The target is a transcriptional regulator of the HxlR family from Gammaproteobacteria.

Target sequence: MKWNEVDRLPCSVARAQAVVGDRWTMLILRSAFLRVRRFEDFQKQIGLTRHRLADRLSRLVAQGVLEKQAYQDRPPRYEYRLTEKGMELYPVLMALVAWGDKWADEGDGPPLLFKHQRCNHEFHAVLSCSHCGEAVKPREVTPLIGPGLRAQAQKIQAQGRRSRRKAS

Starting design, a 73-residue minibinder: MNIFERYDFTDEDLDRLDEIFEASGGDPELAFDRYADYLYNEKGIRGLSKEELREDYERTYGPLFYDDPRFYQ

Predicted structure:
Amino acid sequence: MKWNEVDRLPCSVARAQAVVGDRWTMLILRSAFLRVRRFEDFQKQIGLTRHRLADRLSRLVAQGVLEKQAYQDRPPRYEYRLTEKGMELYPVLMALVAWGDKWADEGDGPPLLFKHQRCNHEFHAVLSCSHCGEAVKPREVTPLIGPGLRAQAQKIQAQGRRSRRKAS
Amino acid sequence: MNIFERYDFTDEDLDRLDEIFEASGGDPELAFDRYADYLYNEKGIRGLSKEELREDYERTYGPLFYDDPRFYQ
Repeated sequence: MKWNEVDRLPCSVARAQAVVGDRWTMLILRSAFLRVRRFEDFQKQIGLTRHRLADRLSRLVAQGVLEKQAYQDRPPRYEYRLTEKGMELYPVLMALVAWGDKWADEGDGPPLLFKHQRCNHEFHAVLSCSHCGEAVKPREVTPLIGPGLRAQAQKIQAQGRRSRRKAS
Repeated sequence: MNIFERYDFTDEDLDRLDEIFEASGGDPELAFDRYADYLYNEKGIRGLSKEELREDYERTYGPLFYDDPRFYQ
């Protein structure tokens, strides 16, 4: 596989950024994890204008990260709640919190502390290996070409062969 | 695909919509008249009535009038 063929291959980070890459989206998710559910309460915590916030909430609903639930029928009133897909963003949020508390502290310490209910201790997010449970550090990782990358490389090579035959 | 996805509204467009709705003083008919005028004249949307634009807006953002206390009595 040539390096110029790798440029057109899928990126898991880019895929996630299509959902959470907007700066206000992670703040909306933070508020949702703190059990904020109503439009007015999101707006108070984040400070976005009405239509900017409504746009982001609508996109998160369309992407299946939030769901919009009626809690009153007359007049209809709605809450936004995390889905199972949305709840799986918690490790991403907690990694941002850990990094922000360490490197972007404005001098007053963490705005919030988090207690793990099972062990009753304050905690911060750590990246753990799914196989052995130990902490993962970036210098201890070997990246490998996965099946998704191989499949897309084969599709690009087949398209390139068809294009060269037609041009010839 | 709704009109907001089809026409790729920017944050500047969304801020402009806030200005239009605020200037309408809690009158939803005036707000949607002005909303439609903005879409026709500034975004170049064609072939949709004001009723269709209202339905698409409410499908997209939900009934903002129900969640915004300025639009409840």

The site includes target Thr49 and an arginine-rich helix running from Arg50 to Arg59. Beside them lie target Phe39, Glu40, Lys68 and a loop and strand spanning Pro75 to Tyr80. The binder faces this surface mainly with its second and fourth helices.

All structures and binding effects here come from computation, not measurement. Each round changes binder residues in the incumbent, the best design so far.

## Round 1: Asp18 and Tyr72

Asp18 hydrogen-bonds to target Thr49, His51 and the backbone of Arg50 and His51, while Tyr72 rests against target Pro75 and Arg77. Should Asp18 to Leu with Tyr72 to Ala count as a gain of binding?

No, the predicted loss is large, and no reliable pose emerges. Leucine cannot make those hydrogen bonds and alanine lacks the ring, so either could be responsible.

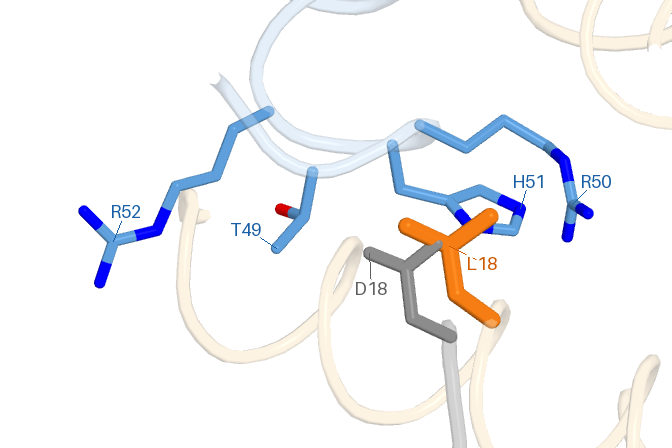
Asp18 to Leu, overlaid on the earlier pose near target Thr49 to Arg52, with the old side chain gray, the new orange and target residues blue. Only one of the repeated predictions is pictured each time, with dashes for its possible hydrogen bonds; only those that persist from model to model count as bonds in the text.

## Round 2: Leu14 and Thr60

Leu14, in the second helix, nestles against target His51, Arg52 and Asp55, while Thr60 grazes target Ser58. If we introduce Leu14 to Phe and Thr60 to Gln, does binding go down?

Yes, predicted binding drops sharply, leaving no dependable pose. The ring may be too bulky for leucine's place, though the two changes are not separated.

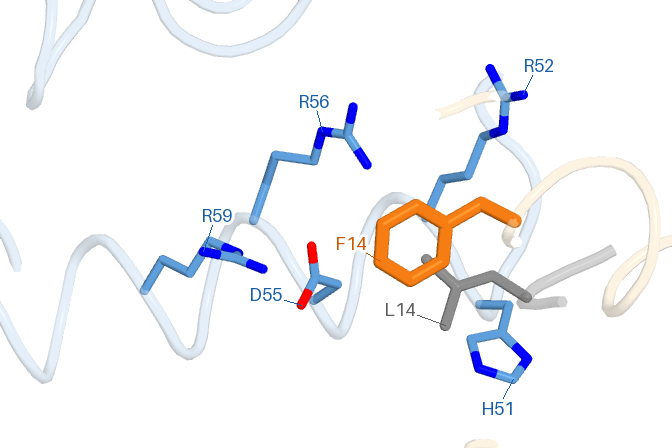
Leu14 to Phe beside target His51, Arg52 and Asp55.

## Round 3: Asp15

Asp15 forms a salt bridge with target Arg52 and a hydrogen bond with target Thr49. After Asp15 to Trp, how well does the binder bind?

Less well than before, by prediction, and its placement is uncertain. A large neutral ring is probably a poor substitute for an acid beside arginine.

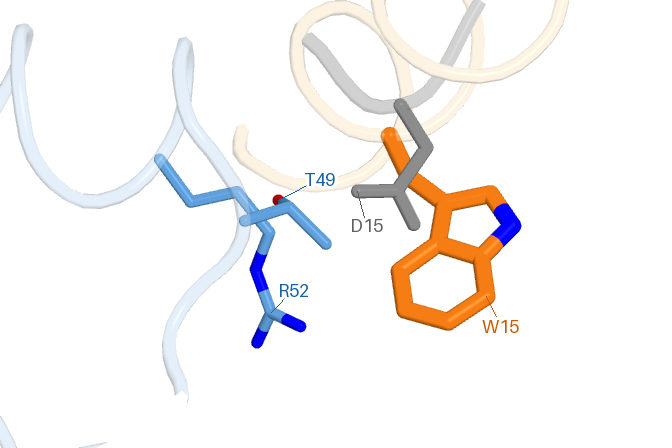
Asp15 to Trp beside target Thr49 and Arg52.

## Round 4: Tyr61

Tyr61, in the fourth helix, leans on target Ala54. Would you keep Tyr61 to Gln or drop it?

Either way; predicted binding hardly shifts, so the incumbent stays. Glutamine only brushes target His51 and Ala54, but new contacts from the binder's N-terminal end to target Asp55 and Arg59 may compensate.

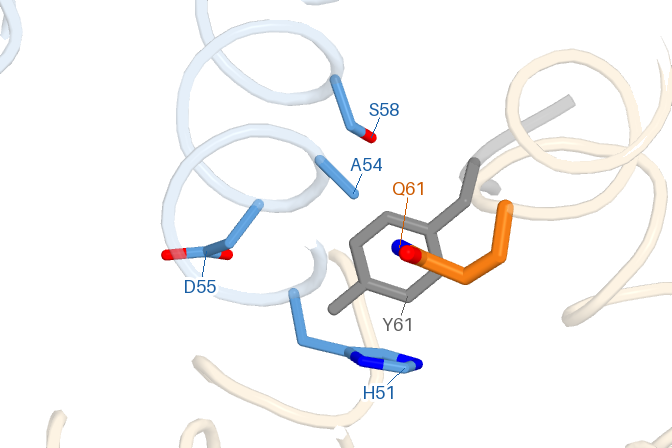
Tyr61 to Gln near target His51 and Ala54.

## Round 5: Asp18

Suppose Asp18, with its hydrogen bonds along target Thr49 to His51, becomes Asn. What happens to binding?

It is predicted to weaken, with no trustworthy pose. Asparagine has nearly the same shape, which suggests that the charge, or having two hydrogen-bond acceptors, matters.

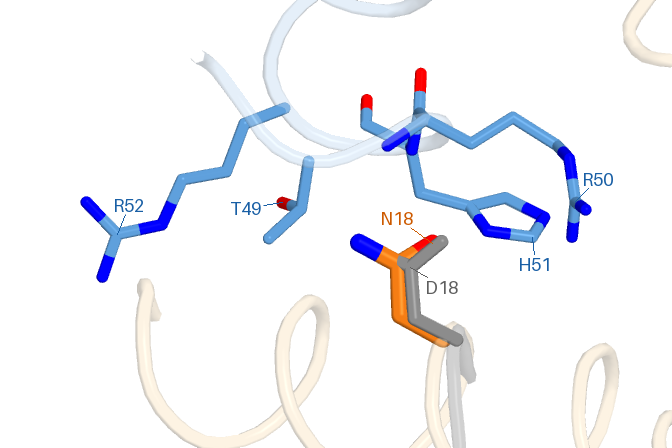
Asp18 to Asn, overlaid on the earlier pose near target Thr49 to Arg52.

## Round 6: Leu14

Leu14 sits among target His51, Arg52 and Asp55. Is Leu14 to Tyr likely to hurt the interaction?

Yes, it is predicted to hurt, and no clear pose results. As with phenylalanine, an aromatic ring may fit poorly here.

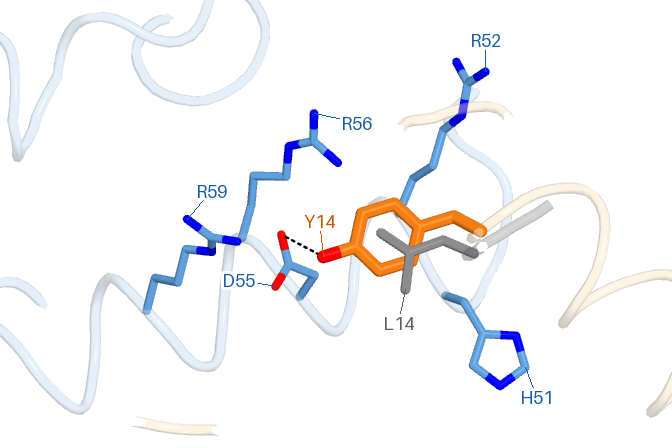
Leu14 to Tyr beside target His51, Arg52 and Asp55.

## Round 7: Phe71

Phe71, in the binder's C-terminal loop, just reaches target Arg50. Should Phe71 to Tyr count as a gain of binding?

Yes, the predicted gain is large, and this becomes the incumbent. Tyrosine still only skims Arg50, while binder Tyr61 gains contact with target Ser58. These contacts do not explain so large an effect.

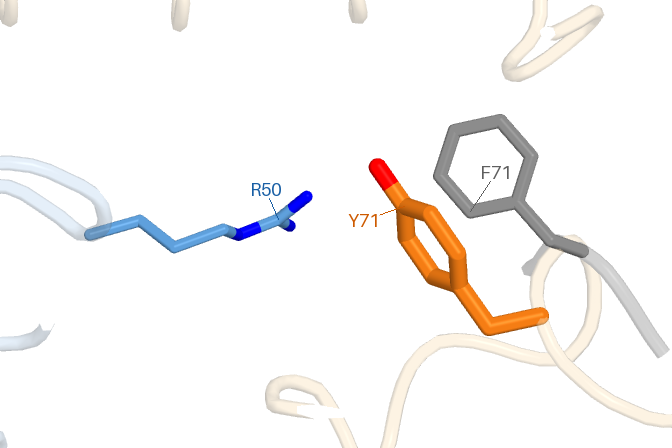
Phe71 to Tyr near target Arg50, with the old binder overlaid on the new pose.

## Round 8: Gly62 and Asp68

Gly62 grazes target Lys68, and the loop residue Asp68 forms a salt bridge with target Arg50. If we introduce Gly62 to Tyr and Asp68 to Asn, does binding go down?

Yes, computed binding drops. Tyr62 finds no stable partner, and Asn68 merely brushes target Glu40. The lost salt bridge is a plausible cause, though tyrosine may contribute.

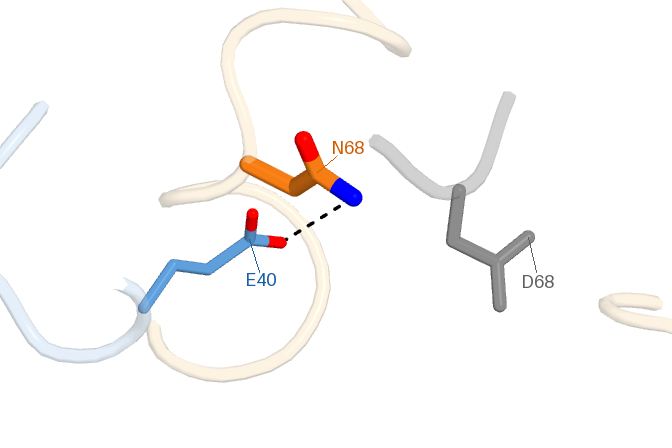
Asp68 to Asn near target Glu40, with the old binder overlaid on the new pose.

## Round 9: Phe65

Phe65, in the fourth helix, lightly touches target Arg50. After Phe65 to Trp, how well does the binder bind?

It is expected to bind less well. Tryptophan makes no lasting target contact, and the contacts offer no clear reason for the decline.

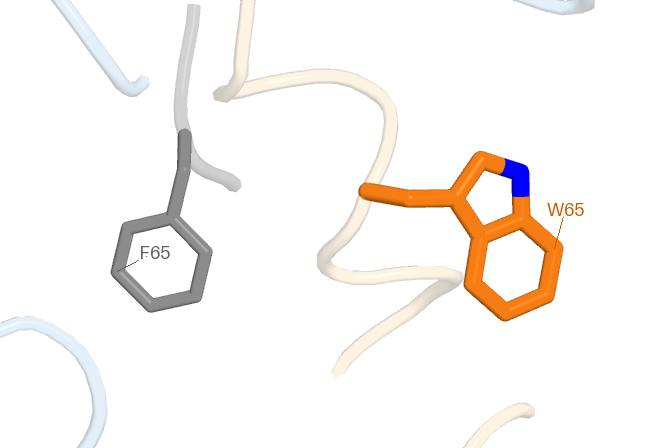
Phe65 to Trp, with the old binder overlaid on the new pose and no target residue close enough to draw.

## Round 10: Asp27, Pro63 and Leu64

Asp27 has no regular target partner, Pro63 rests on target Pro76 and Tyr78, and Leu64 on target Phe39 and Ala54. Would you keep or drop the combination of Asp27 to Asn, Pro63 to Glu and Leu64 to Ile?

Keep it; predicted binding improves, and all three enter the incumbent. Glu63 retains the Tyr78 contact and adds a salt bridge to target Lys68. Ile64 keeps leucine's partners, and its backbone hydrogen-bonds to target Arg50. The new charge pair may help, but this round cannot assign credit.

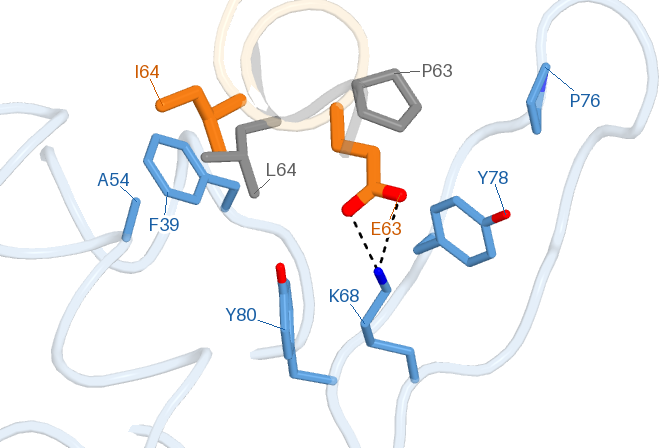
Leu64 to Ile and Pro63 to Glu near target Phe39, Ala54, Lys68 and Tyr78.

## Round 11: Ile3, Asp8 and Leu14

Ile3 makes no consistent contact, Asp8 pairs with target Arg59, and Leu14 touches target His51, Arg52 and Asp55. Suppose we introduce Ile3 to Phe, Asp8 to Gly and Leu14 to Tyr. What happens to binding?

It is predicted to weaken greatly. Tyr14 adds a hydrogen bond to Asp55, but the pose shifts, Gly8 loses the Arg59 salt bridge, and binder Asp11 loses its bridge to target Arg56. Tyrosine was unfavorable alone in round 6, so it probably shares the blame.

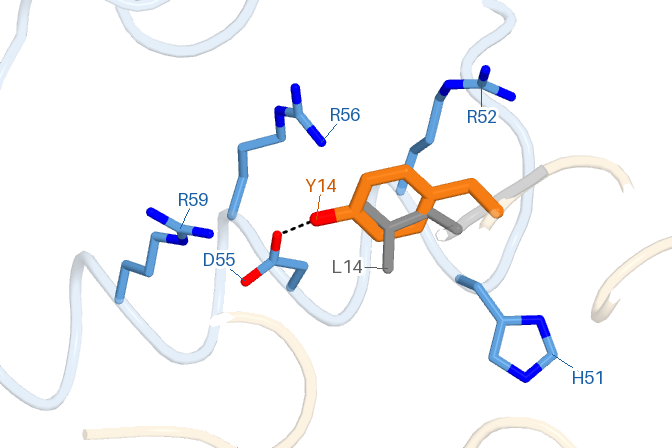
Leu14 to Tyr among target His51, Arg52, Asp55, Arg56 and Arg59.

## Round 12: Ile64

Ile64 lies against target Phe39 and Ala54, its backbone hydrogen-bonded to target Arg50. Is Ile64 to Met likely to hurt the interaction?

Yes, modelled binding suffers. Methionine extends the packing to target Arg50 and His51, but the hydrogen bond disappears. A branched, less flexible side chain may suit this patch better.

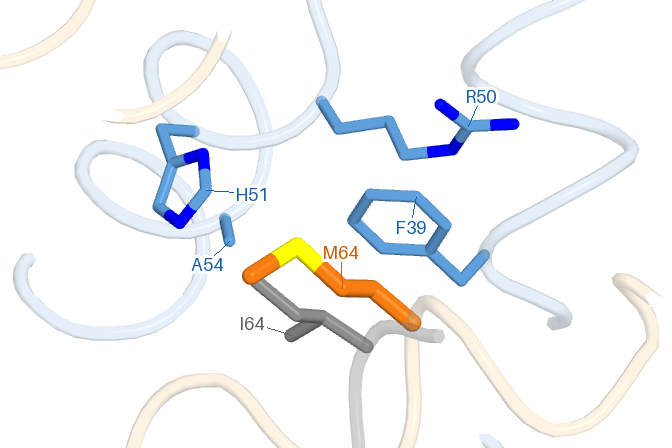
Ile64 to Met beside target Phe39, Arg50, His51 and Ala54.

## Round 13: Glu63

Glu63 pairs with target Lys68 and touches target Tyr78. Should the reversal, Glu63 to Pro, count as a gain of binding?

No, it loses predicted binding. Proline still meets Tyr78, but the salt bridge goes and the pose moves. This suggests that glutamate contributes to the gain in round 10.

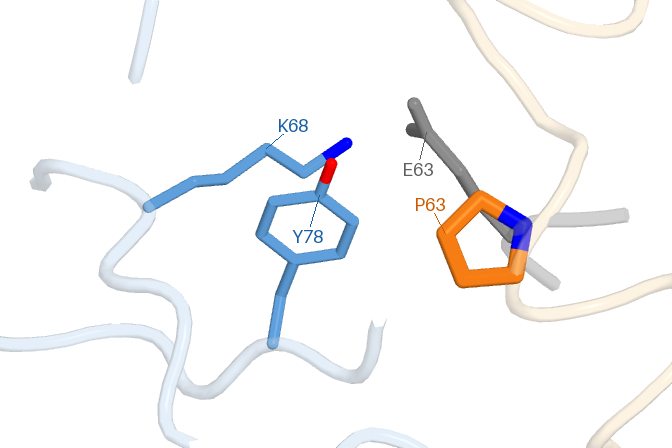
Glu63 to Pro beside target Lys68 and Tyr78.

## Round 14: Asp18

In this incumbent, Asp18 rests against target Thr49 and His51. If we introduce Asp18 to Thr, does binding go down?

Yes, predicted binding falls steeply. Threonine hydrogen-bonds to His51, yet the pose shifts and binder Phe4 loses its packing on the target helix. Leucine, asparagine and threonine all remove the negative charge, the likely common cause.

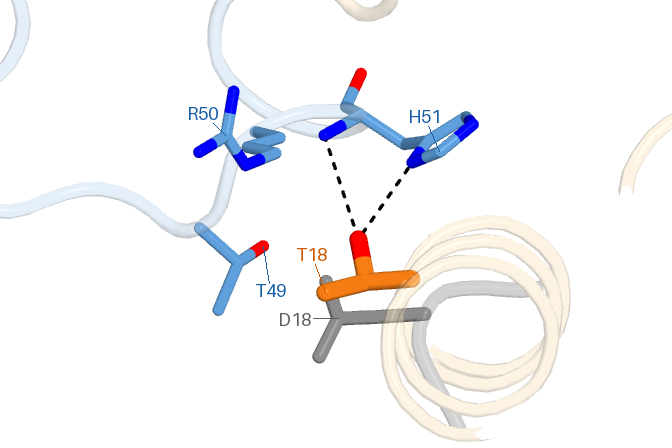
Asp18 to Thr beside target Thr49, Arg50 and His51.

## Round 15: Glu63

Glu63 still engages target Lys68 and Tyr78. After Glu63 to Ile, how well does the binder bind?

Far less well, by prediction. The binder repositions, and isoleucine loses both partners, only grazing target Arg50. As with proline, a nonpolar residue seems unable to replace the acid.

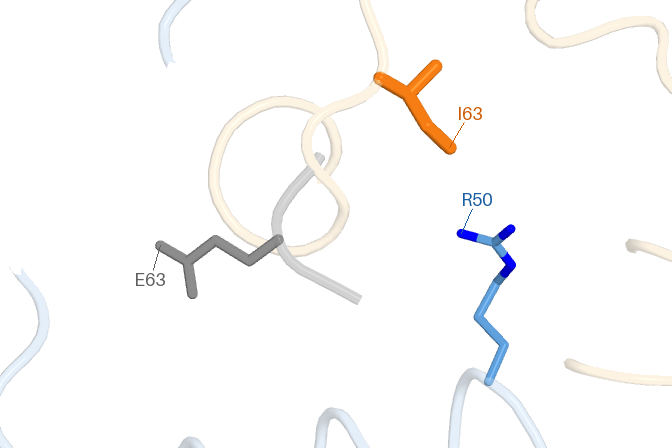
Glu63 to Ile near target Arg50, with the old binder overlaid on the new pose.

## Round 16: Asp11

Asp11, in the second helix, forms salt bridges with target Arg52 and Arg56. Would you keep Asp11 to Gln or drop it?

Drop it; computed binding suffers badly, and no convincing pose remains. A neutral amide presumably cannot hold two arginines as a carboxylate does.

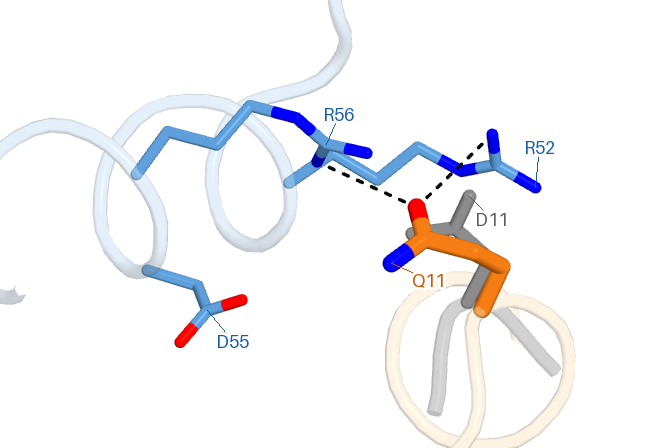
Asp11 to Gln beside target Arg52, Asp55 and Arg56.

## Round 17: Arg6 and Tyr61

Arg6 has no stable target contact, while Tyr61 now touches and hydrogen-bonds to target His51. Suppose we introduce Arg6 to Lys and Tyr61 to Ala. What happens to binding?

It is predicted to improve, and both changes join the incumbent. Lys6 remains unengaged and Ala61 just brushes target Ala54, but the pose shifts and binder Asn2 gains hydrogen bonds to target Asp55. Removing the ring may let the binder settle differently, although glutamine there was neutral and neither change is tested alone.

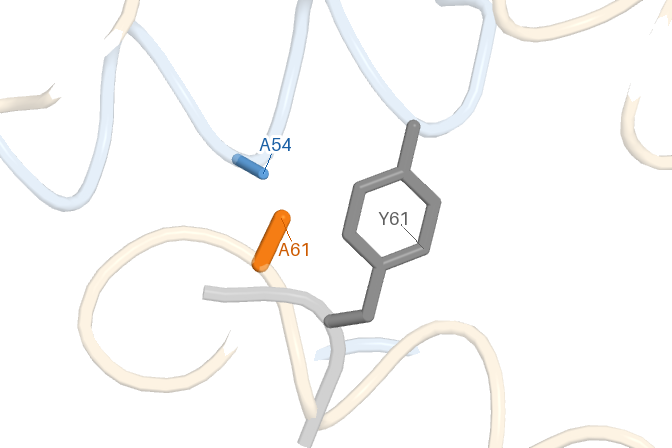
Tyr61 to Ala near target Ala54, with the old binder overlaid on the new pose.

## Round 18: Asp56, Thr60 and Gly62

In the fourth helix, Asp56 and Gly62 lack regular target partners, and Thr60 skims target Ala54 and Ser58. Are Asp56 to Glu, Thr60 to Glu and Gly62 to Lys together likely to hurt the interaction?

Yes, they are predicted to hurt. Glu60 hydrogen-bonds to Ser58 and Lys62 grazes target Pro76, but binder Asn2 loses its hydrogen bonds to target Asp55. That trade may be unfavorable, though no single change can be blamed.

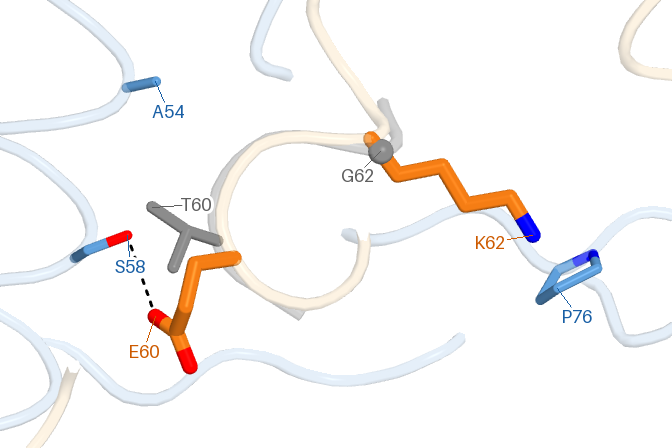
Thr60 to Glu and Gly62 to Lys near target Ala54, Ser58 and Pro76.

## What this target wants

The best design comes from round 17 and is predicted to bind far better than the start. It carries Arg6 to Lys, Asp27 to Asn, Tyr61 to Ala, Pro63 to Glu, Leu64 to Ile and Phe71 to Tyr.

Final sequence: MNIFEKYDFTDEDLDRLDEIFEASGGNPELAFDRYADYLYNEKGIRGLSKEELREDYERTAGEIFYDDPRYYQ

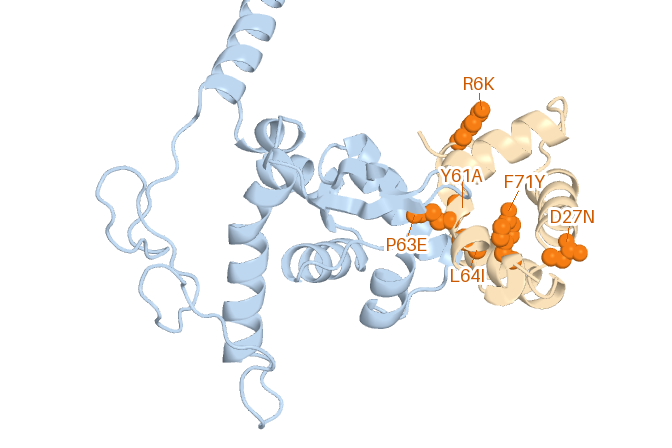
The final complex, with the target pale blue, the binder pale orange and side chains that differ from the start as orange spheres.

The predictions favor an acidic face on the binder's second helix: Asp11 for target Arg52 and Arg56, Asp15 for target Thr49 and Arg52, and Asp18 for target Arg50 and His51. Amid these acids, they favor leucine at position 14.

On the fourth helix, they favor a branched hydrophobic residue at 64, against target Phe39, and glutamate at 63. In the final pose Glu63 hydrogen-bonds to target Tyr80 instead of pairing with target Lys68, so its value may extend beyond one salt bridge. Tyrosine is strongly preferred to phenylalanine at binder position 71, for unclear reasons, while position 61 needs no ring.

The predictions argue against replacing those four acids with neutral residues, and against an aromatic ring at 14, methionine at 64 or tryptophan at 65. They also favor judging the whole interface, since a new local hydrogen bond can come with greater losses elsewhere.